Student: The target is the electron transfer subunit of bacterial dihydroorotate dehydrogenase B: MAKVISNEYIGEGMYLLKVQGKFEGSMGQFYMLRAWDKHPLLSRPISIHDIGDNYISFLYKVVGEGTKILSKLKSDDTIKLEGPYGNTFPKVEGKIALVGGGMGVAPLYLAAKTLKNVDIYMGFSKEAILLDEYRDLSDRFYVTVGKNITDILDVSEYDYIMTCGPMPMMKKIVDMARDKKTKVYVSIEKRMACGVGGCLVCTCKTKGGNKKTCLDGPVFLGDEVIFDA

The starting minibinder is: MEILDLTEEEVKELVEAEGEPEWIVEDIDADVLVILNDGSKLKFENVNQITETKSFVLVYSRKEGKAAIIPAKEVFNVVVILRNRNR

Modelled complex:
């Protein structure tokens, strides 16, 4: 059990949850979050947003009962955290683009803190959020609202692209990078029941067969993922 | 595209006359790139507010006291470009 520092609504339907303590984790990993006991309600897999000296933070949307309970947490309330789970974005050298759409901006904060020589691209539907939080983590920072961030991305400028967000956005980036030097890594968000590969709820289709996002992912080479039509 | 000499209050009134905006970005200090459907690009500096209404995209600079009004149907994308404050 860990103590909540803050849980703020920040726009775009998102909350920023900060939890006190020393936690392990790296860019692209997630924790299982639980603030309930007696319901058969499953823990929620939430990507690590940031890890500081005495805190961990998460960005999330209210999308169901579990995240609704999370959104009501206040300072000094307690929460159960289990993790870290999942693999990581690769720690590579070169020119890197971090491309996030909507909730996909969440795991890119720690990535921006970890990686060097990064540009950040963020796309939102109705309002721009987190501008000041992200702008000092990169050389260049591009934001669009109500439009497609991929329209301004020149994939050939980058050695690597790391992306998280809506499946159509990530598919577009993978398609744009076909036959280019650029390697694209995608982070796949799926519903999870166990977090340790014991069930099939988090299944992702790949060229190498169905994979479990909690065990084999959430980060995959973009070329290996079969995007749903 | 029209460029008008407007105060912040006049910008607010112009936007309000259009009803609920499709989206708004305010309280920024950034460069903005407007990409038109024909592929041409318009660059604006010292931008504090951008709004899309049903009729237009408005780009406002408080420092210059100027608003650019671009028909919404002609706009392909609007990009906010922010600089690292420490580099």
């Amino acid at each position: 059990m860990a103590k909540v520092i803050s849980n703020e609504y920040i726009g775009e339907g998102m909350y920023l949850l900060k939890v006190q303590g020393k936690f392990e984790g790296s860019m692209g990993q997630f924790y299982m979050l639980r603030a309930w006991d007696k319901h058969p309600l499953l823990s929620r897999p939430i990507s690590i947003h940031d890890i500081g000296d005495n805190y961990i933070s998460f960005l999330y949307k209210v999308v169901g009962e579990g995240t609704k309970i999370l959104s009501k947490l206040k300072s000094d309330d307690t929460i159960k955290l289990e993790g870290p789970y999942g693999n990581t974005f690769p720690k590579v050298e070169g020119k890197i683009a971090l491309v996030g759409g909507g909730m996909g901006v969440a795991p890119l904060y720690l990535a921006a803190k970890t990686l060097k020589n990064v540009d950040i691209y963020m796309g939102f539907s109705k309002e721009a959020i987190l501008l000041d939080e992200y702008r000092d983590l990169s050389d260049r920072f591009y934001v669009t609202v109500g439009k497609n961030i991929t329209d301004i991305l020149d994939v050939s400028e980058y050695d690597y692209i790391m992306t998280c967000g809506p499946m159509p956005m990530m598919k577009k980036i993978v398609d744009m990078a076909r036959d280019k030097k650029t390697k694209v890594y995608v982070s796949i968000e799926k519903r999870m029941a166990c977090g340790v590969g014991g069930c099939l709820v988090c299944t992702c289709k790949t060229k190498g067969g169905n994979k479990k996002t909690c065990l084999d992912g959430p980060v995959f080479l973009g070329d290996e993922v079969i995007f749903d039509a | 595209m029209e460029i008008l000499d407007l105060t912040e209050e006049e910008v607010k009134e112009l936007v309000e006359a259009e009803g609920e905006p499709e989206w708004i970005v305010e309280d920024i200090d950034a460069d903005v790139l407007v990409i038109l459907n024909d592929g041409s690009k318009l660059k604006f500096e010292n931008v504090n507010q951008i709004t899309e209404t049903k009729s237009f995209v408005l780009v406002y600079s408080r420092k210059e006291g100027k608003a650019a009004i671009i028909p919404a149907k002609e706009v392909f994308n609007v990009v906010v470009i922010l600089r690292n404050r420490n580099r």

Tutor: All structures and binding outcomes here are computed, not measured.

Student: Trial 1 combines E52Q and I81F. The binder's E52 forms a salt bridge with target K147, and its I81 packs against target Y142. Would the pair tighten or loosen the predicted grip?

Tutor: Loosen it greatly, leaving no reliable pose. Glutamine gives up the charge that pairs with K147, and phenylalanine may be too bulky beside Y142, but either substitution could be responsible.

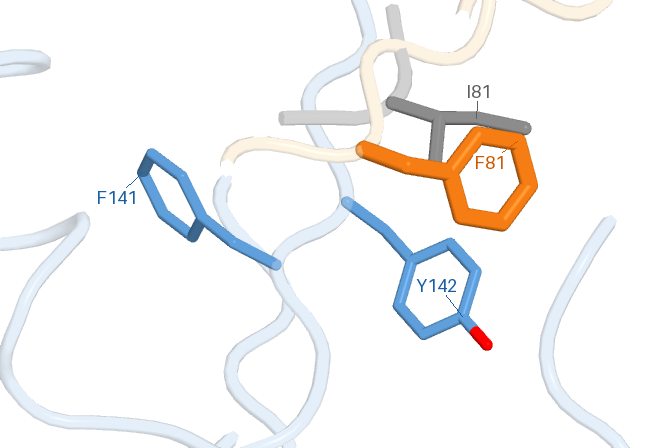
I81F beside target F141 and Y142, with the old side chain gray, the new one orange and target residues blue. Only one of the repeated predictions is pictured each time, with dashes for its possible hydrogen bonds; some don't hold up in repeat predictions, and the text doesn't count them.

Student: Trial 2 makes V75Q and V80A. V75 only grazes target K147, while V80 hydrogen-bonds to target V143, backbone to backbone. Gain, loss, or no real change in predicted binding?

Tutor: A large loss, and the binder's placement becomes uncertain. Alanine can make the same backbone bond, but it favors strands less than valine does. That might weaken the pairing, though V75Q could also contribute.

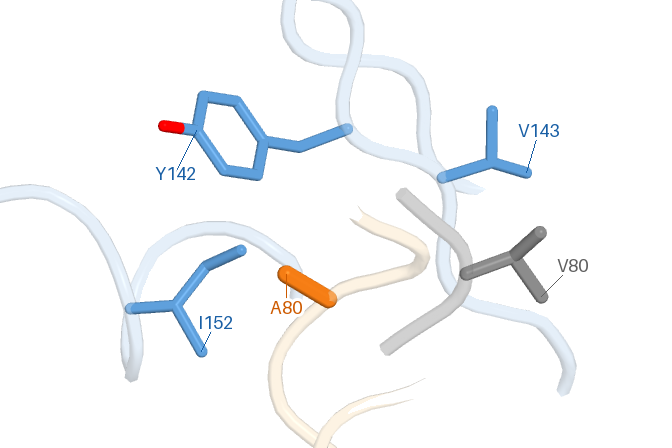
V80A, overlaid on the earlier design's pose, with target Y142, V143 and I152.

Student: Trial 3 is I81R alone, replacing the side chain that rests on target Y142. Is it predicted to improve on the current lead?

Tutor: No, it is a big step backward, with no dependable complex. The spot beside that aromatic ring probably suits a compact hydrophobic side chain better than a long, charged one.

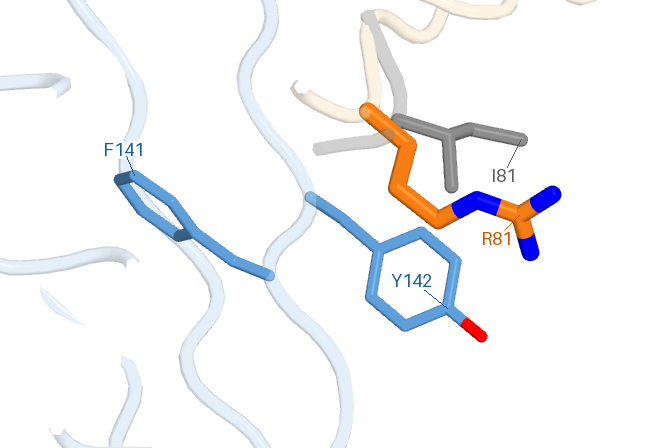
I81R, overlaid on the earlier design's pose, with target F141 and Y142.

Student: Trial 4 is R85A. R85 forms salt bridges with target D132 and D136, hydrogen-bonds to both, and lies against R135 despite their like charges. Claim: the variant and the current lead are predicted to bind about equally. True or false?

Tutor: False; the variant is predicted to bind far worse and has no convincing pose. Alanine lacks both the reach and the charge to engage those aspartates, which suggests that R85 anchors the binder's tail.

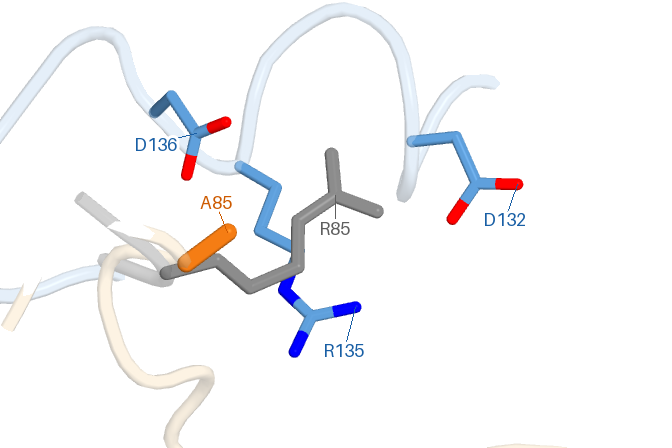
R85A with target D132, R135 and D136.

Student: Trial 5 pairs F76L with I81S. F76 lies against target D151, and I81 against Y142. Would they tighten or loosen the modelled grip?

Tutor: Loosen it sharply, with no trustworthy structure to inspect. Serine offers Y142 little hydrophobic surface, which fits the other setbacks involving I81, but its effect cannot be separated from that of F76L.

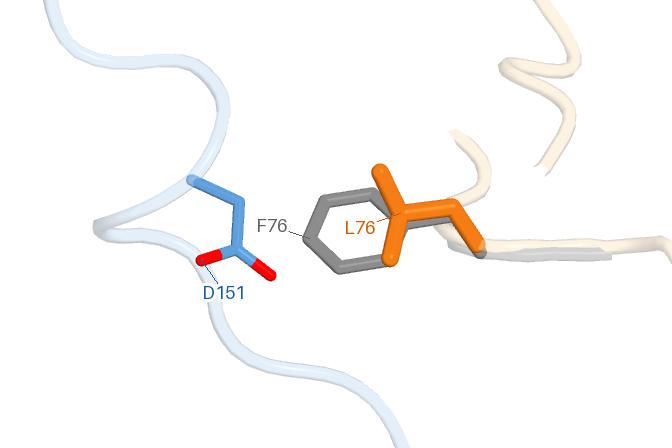
F76L, overlaid on the earlier design's pose, with target D151.

Student: Say we put N84H into the binder for trial 6. N84 touches target D136 and hydrogen-bonds to the backbone of D136 and S138. Should we expect a gain, a loss, or no real change?

Tutor: A large predicted loss, with the docking left unresolved. Asparagine's small amide probably fits those backbone groups in a way that a bulkier ring cannot copy.

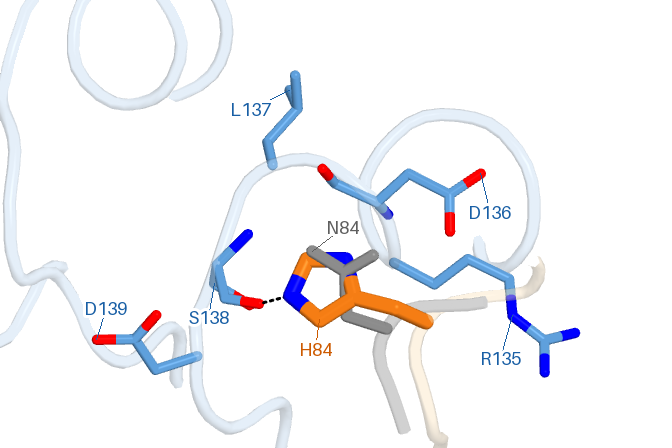
N84H beside target residues R135 through D139.

Student: Trial 7 is F76H, swapping the ring that packs against target D151. Is the variant a predicted improvement on the current lead?

Tutor: Yes, an improvement. H76 hydrogen-bonds to D151, so the likely benefit is a polar partner for a carboxylate that had faced a nonpolar ring. The gain comes even though binder E22 and W23 lose contact with target K126, and V25 with A128. F76H is carried forward into the current lead.

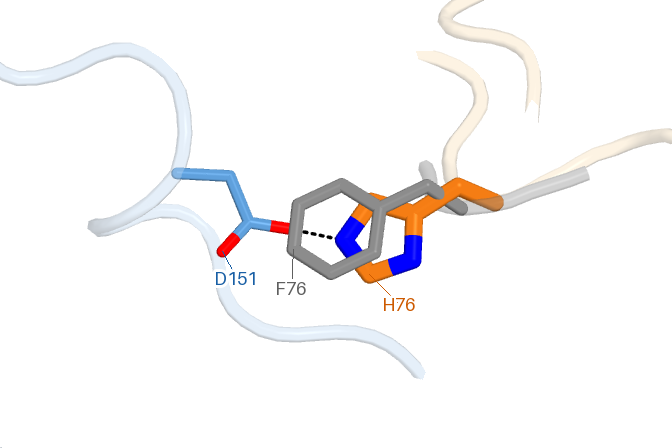
F76H with target D151.

Student: Trial 8 is L82I. L82 packs against target L131, R135 and F141, and pairs with the backbone of F141. Claim: predicted binding stays about equal. True or false?

Tutor: False; the variant is predicted to bind worse. I82 keeps the same partners, and binder W23 and V25 regain their lost packing. However, hydrogen bonds disappear from binder N77 and V78 to target T144, and from N84 to the D136 backbone. Branching closer to the backbone may shift how the strand sits.

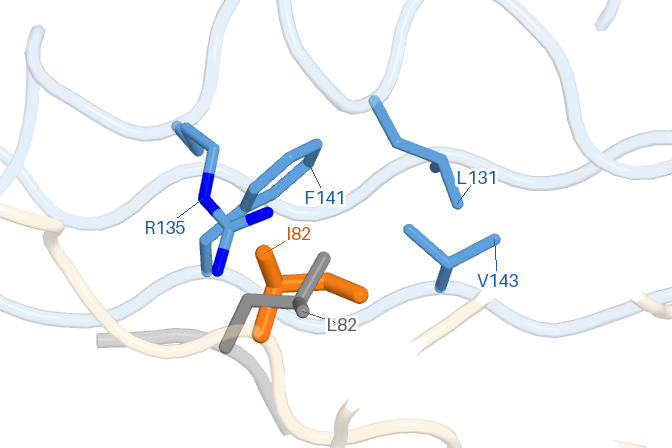
L82I with target L131, R135, F141 and V143.

Student: Trial 9 is V80H, at the residue whose backbone pairs with target V143. Would it tighten or loosen the predicted grip?

Tutor: Loosen it considerably. H80 keeps the pairing and adds packing and a further hydrogen bond to V143, while binder D29 gains a backbone bond to target R135. These contacts don't explain the drop. As with alanine, losing valine's strong preference for strands may matter.

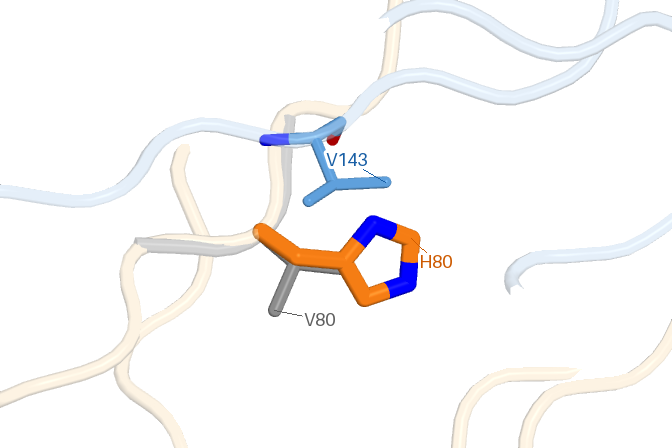
V80H with target V143.

Student: Trial 10 is V78H. V78 makes a backbone hydrogen bond to target T144. Gain, loss, or no real change in computed binding?

Tutor: No real change. H78 keeps that bond, and both packs against and hydrogen-bonds to T144 and V145. Binder W23 and V25 also pick up contacts. The position seems to have room for a ring, but the extra contacts bring no clear benefit, so V78 stays.

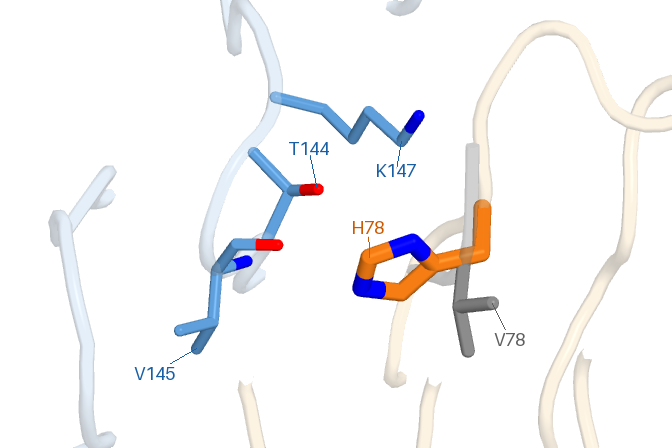
V78H with target T144, V145 and K147.

Student: Trial 11 is L33D, on another binder strand, where L33 just brushes target I152. Is it predicted to beat the current lead?

Tutor: No, it is a step backward. D33 has no steady target contact. Binder V25 regains A128, but N77 loses its hydrogen bonds to target T144 and D151, and V78 its bond to T144. A charge in this hydrophobic spot may unsettle the neighboring interface.

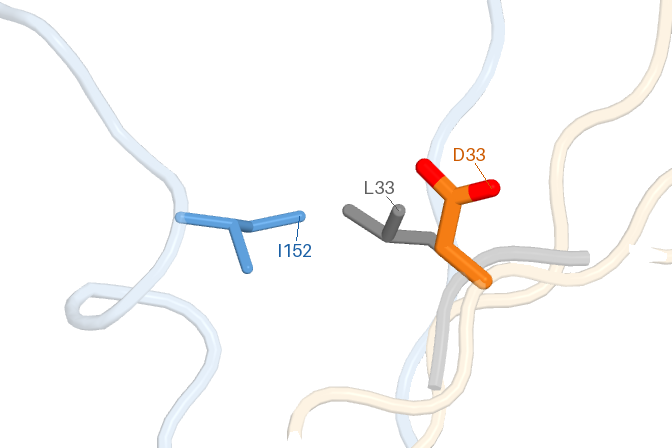
L33D with target I152.

Student: Trial 12 is L82V, shortening the side chain that meets target L131, R135 and F141. Claim: it is predicted to bind about as well as the current lead. True or false?

Tutor: False; predicted binding is far worse. V82 keeps R135 and F141 but no longer reaches L131. Despite some new packing elsewhere, the same hydrogen bonds vanish as with isoleucine. Both replacements branch near the backbone, and valine's shorter reach plausibly explains its larger penalty.

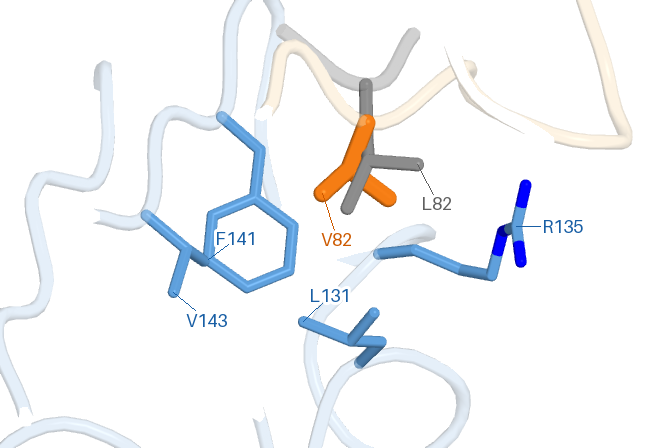
L82V with target L131, R135, F141 and V143.

Student: Trial 13 combines N77I and R83I. N77 hydrogen-bonds to target T144, D151 and the N148 backbone, and packs against K147. R83 makes a backbone hydrogen bond to target R135. Would the modelled grip tighten or loosen?

Tutor: Loosen. I83 keeps its backbone bond. I77 packs against T144, K147 and I152 but gives up the asparagine's hydrogen bonds, and binder V78 loses its bond to T144. Trading polar contacts for packing is a plausible cause, though R83I may share the blame.

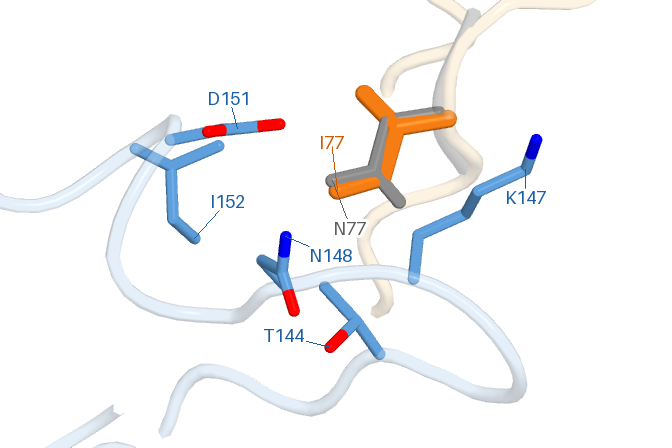
N77I with target T144, K147, N148, D151 and I152.

Student: Trial 14 is N77W alone, replacing that amide among target T144, K147, N148 and D151. Predicted gain, loss, or no real change?

Tutor: A large loss, with no credible binding pose. Tryptophan is probably too big for the site and, like isoleucine, cannot reproduce the amide's hydrogen bonding.

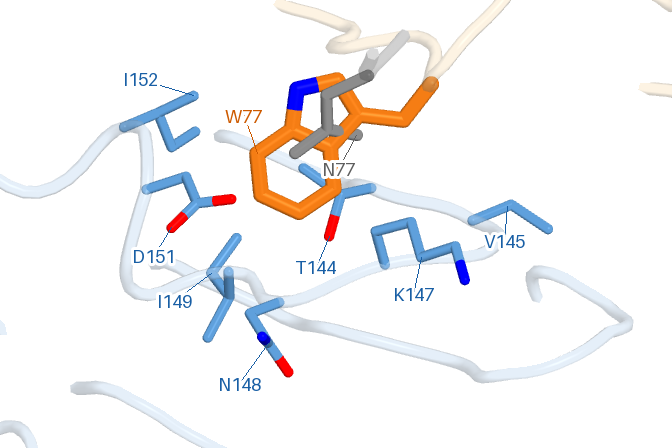
N77W with nearby target residues including T144, K147, N148 and D151.

Student: Trial 15 returns to R85A, now with H76 present. R85 still forms salt bridges with target D132 and D136. Is this variant a predicted improvement?

Tutor: No, it is again far worse, and its placement is unreliable. The hydrogen bond from H76, at the other end of the strand, apparently cannot compensate for losing this charged anchor.

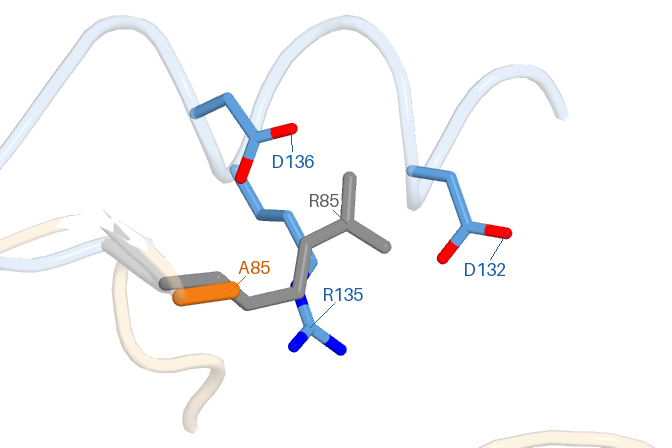
R85A in the H76 design, with target D132, R135 and D136.

Student: Trial 16 is W23F, where W23 rests on target V145. Claim: the variant and the current lead have about equal predicted binding. True or false?

Tutor: True, about equal. F23 still packs against V145, so the smaller ring seems sufficient. Elsewhere, binder R83 comes close to the like-charged target R140. The current lead keeps W23.

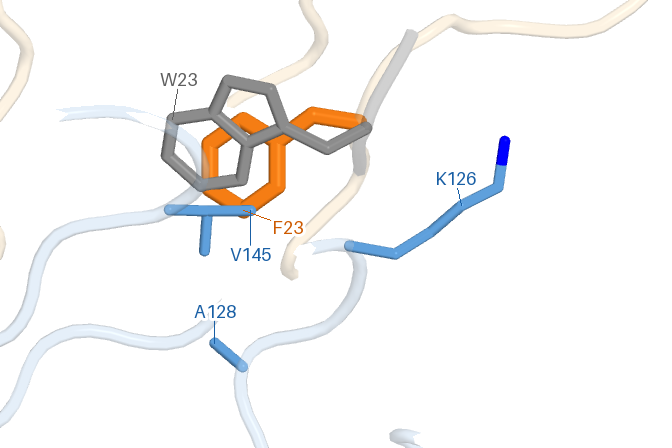
W23F with target K126, A128 and V145.

Student: Trial 17 pairs E22L with D29E. E22 is only in faint contact with target K126, as is D29 with R135. Would they tighten or loosen the predicted grip?

Tutor: Tighten it. L22 still only skims K126, while E29 makes a backbone hydrogen bond to R135. Binder V79 gains packing on target T144 as N77 and V78 lose their bonds to it. The bond to R135 may help, but it also appeared with V80H, and neither substitution can be credited alone. Both join the current lead.

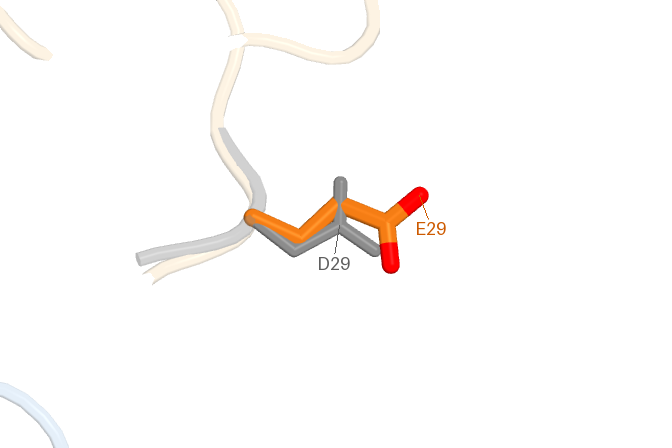
D29E, with no target residue near enough to be drawn.

Student: Trial 18 is V25I. V25 lies almost out of reach of target A128 and L131. Gain, loss, or no real change in predicted binding?

Tutor: A gain. I25 packs against both, although binder V79 loses its contact with T144. The extra carbon probably fills a hydrophobic gap while keeping a side chain suited to a strand. V25I is carried forward.

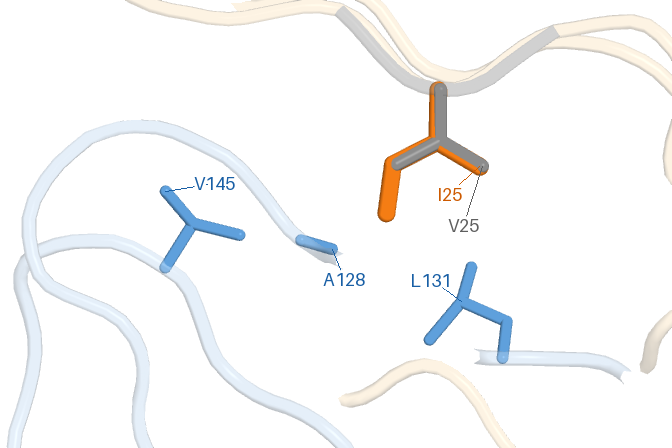
V25I with target A128, L131 and V145.

Student: Which design is best overall?

Tutor: The one with E22L, V25I, D29E and F76H. It is predicted to bind far better than the start, with a confidently modelled interface: MEILDLTEEEVKELVEAEGEPLWIIEDIEADVLVILNDGSKLKFENVNQITETKSFVLVYSRKEGKAAIIPAKEVHNVVVILRNRNR

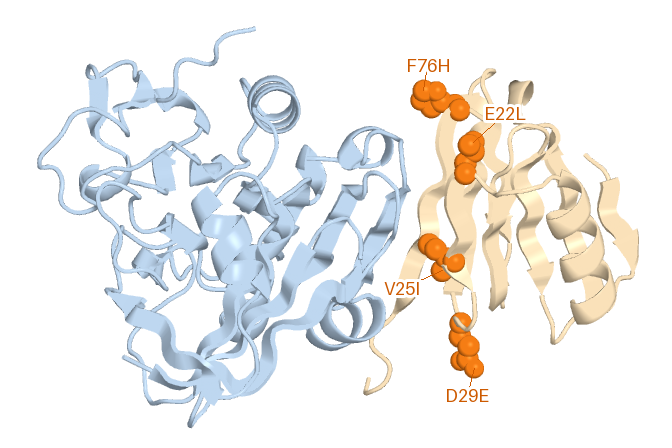
The whole final complex, with the target pale blue, the binder pale orange and side chains that differ from the start as orange spheres.

Student: What does this target want from a binder?

Tutor: The predictions favor a strand that pairs with target F141 and V143 through binder L82 and V80, with valine preferred over histidine at 80. Compact hydrophobic residues at binder 79 and 81 cover target Y142, with V79 also meeting I152. Leucine suits 82 better than isoleucine or valine. Alongside, binder I25 reaches target A128 and L131, and either tryptophan or phenylalanine at 23 covers V145.

At the strand's ends, the predictions favor polar side chains: binder H76 and N77 for target D151 and its neighbors, N84 for the backbone of D136 and S138, and R85 for salt bridges with D132 and D136. They argue against bulky rings at 77 or 84, arginine at 81, aspartate at 33 and stripping the side chain from 85. Added contacts alone, as histidine at 78 and 80 shows, do not ensure better predicted binding.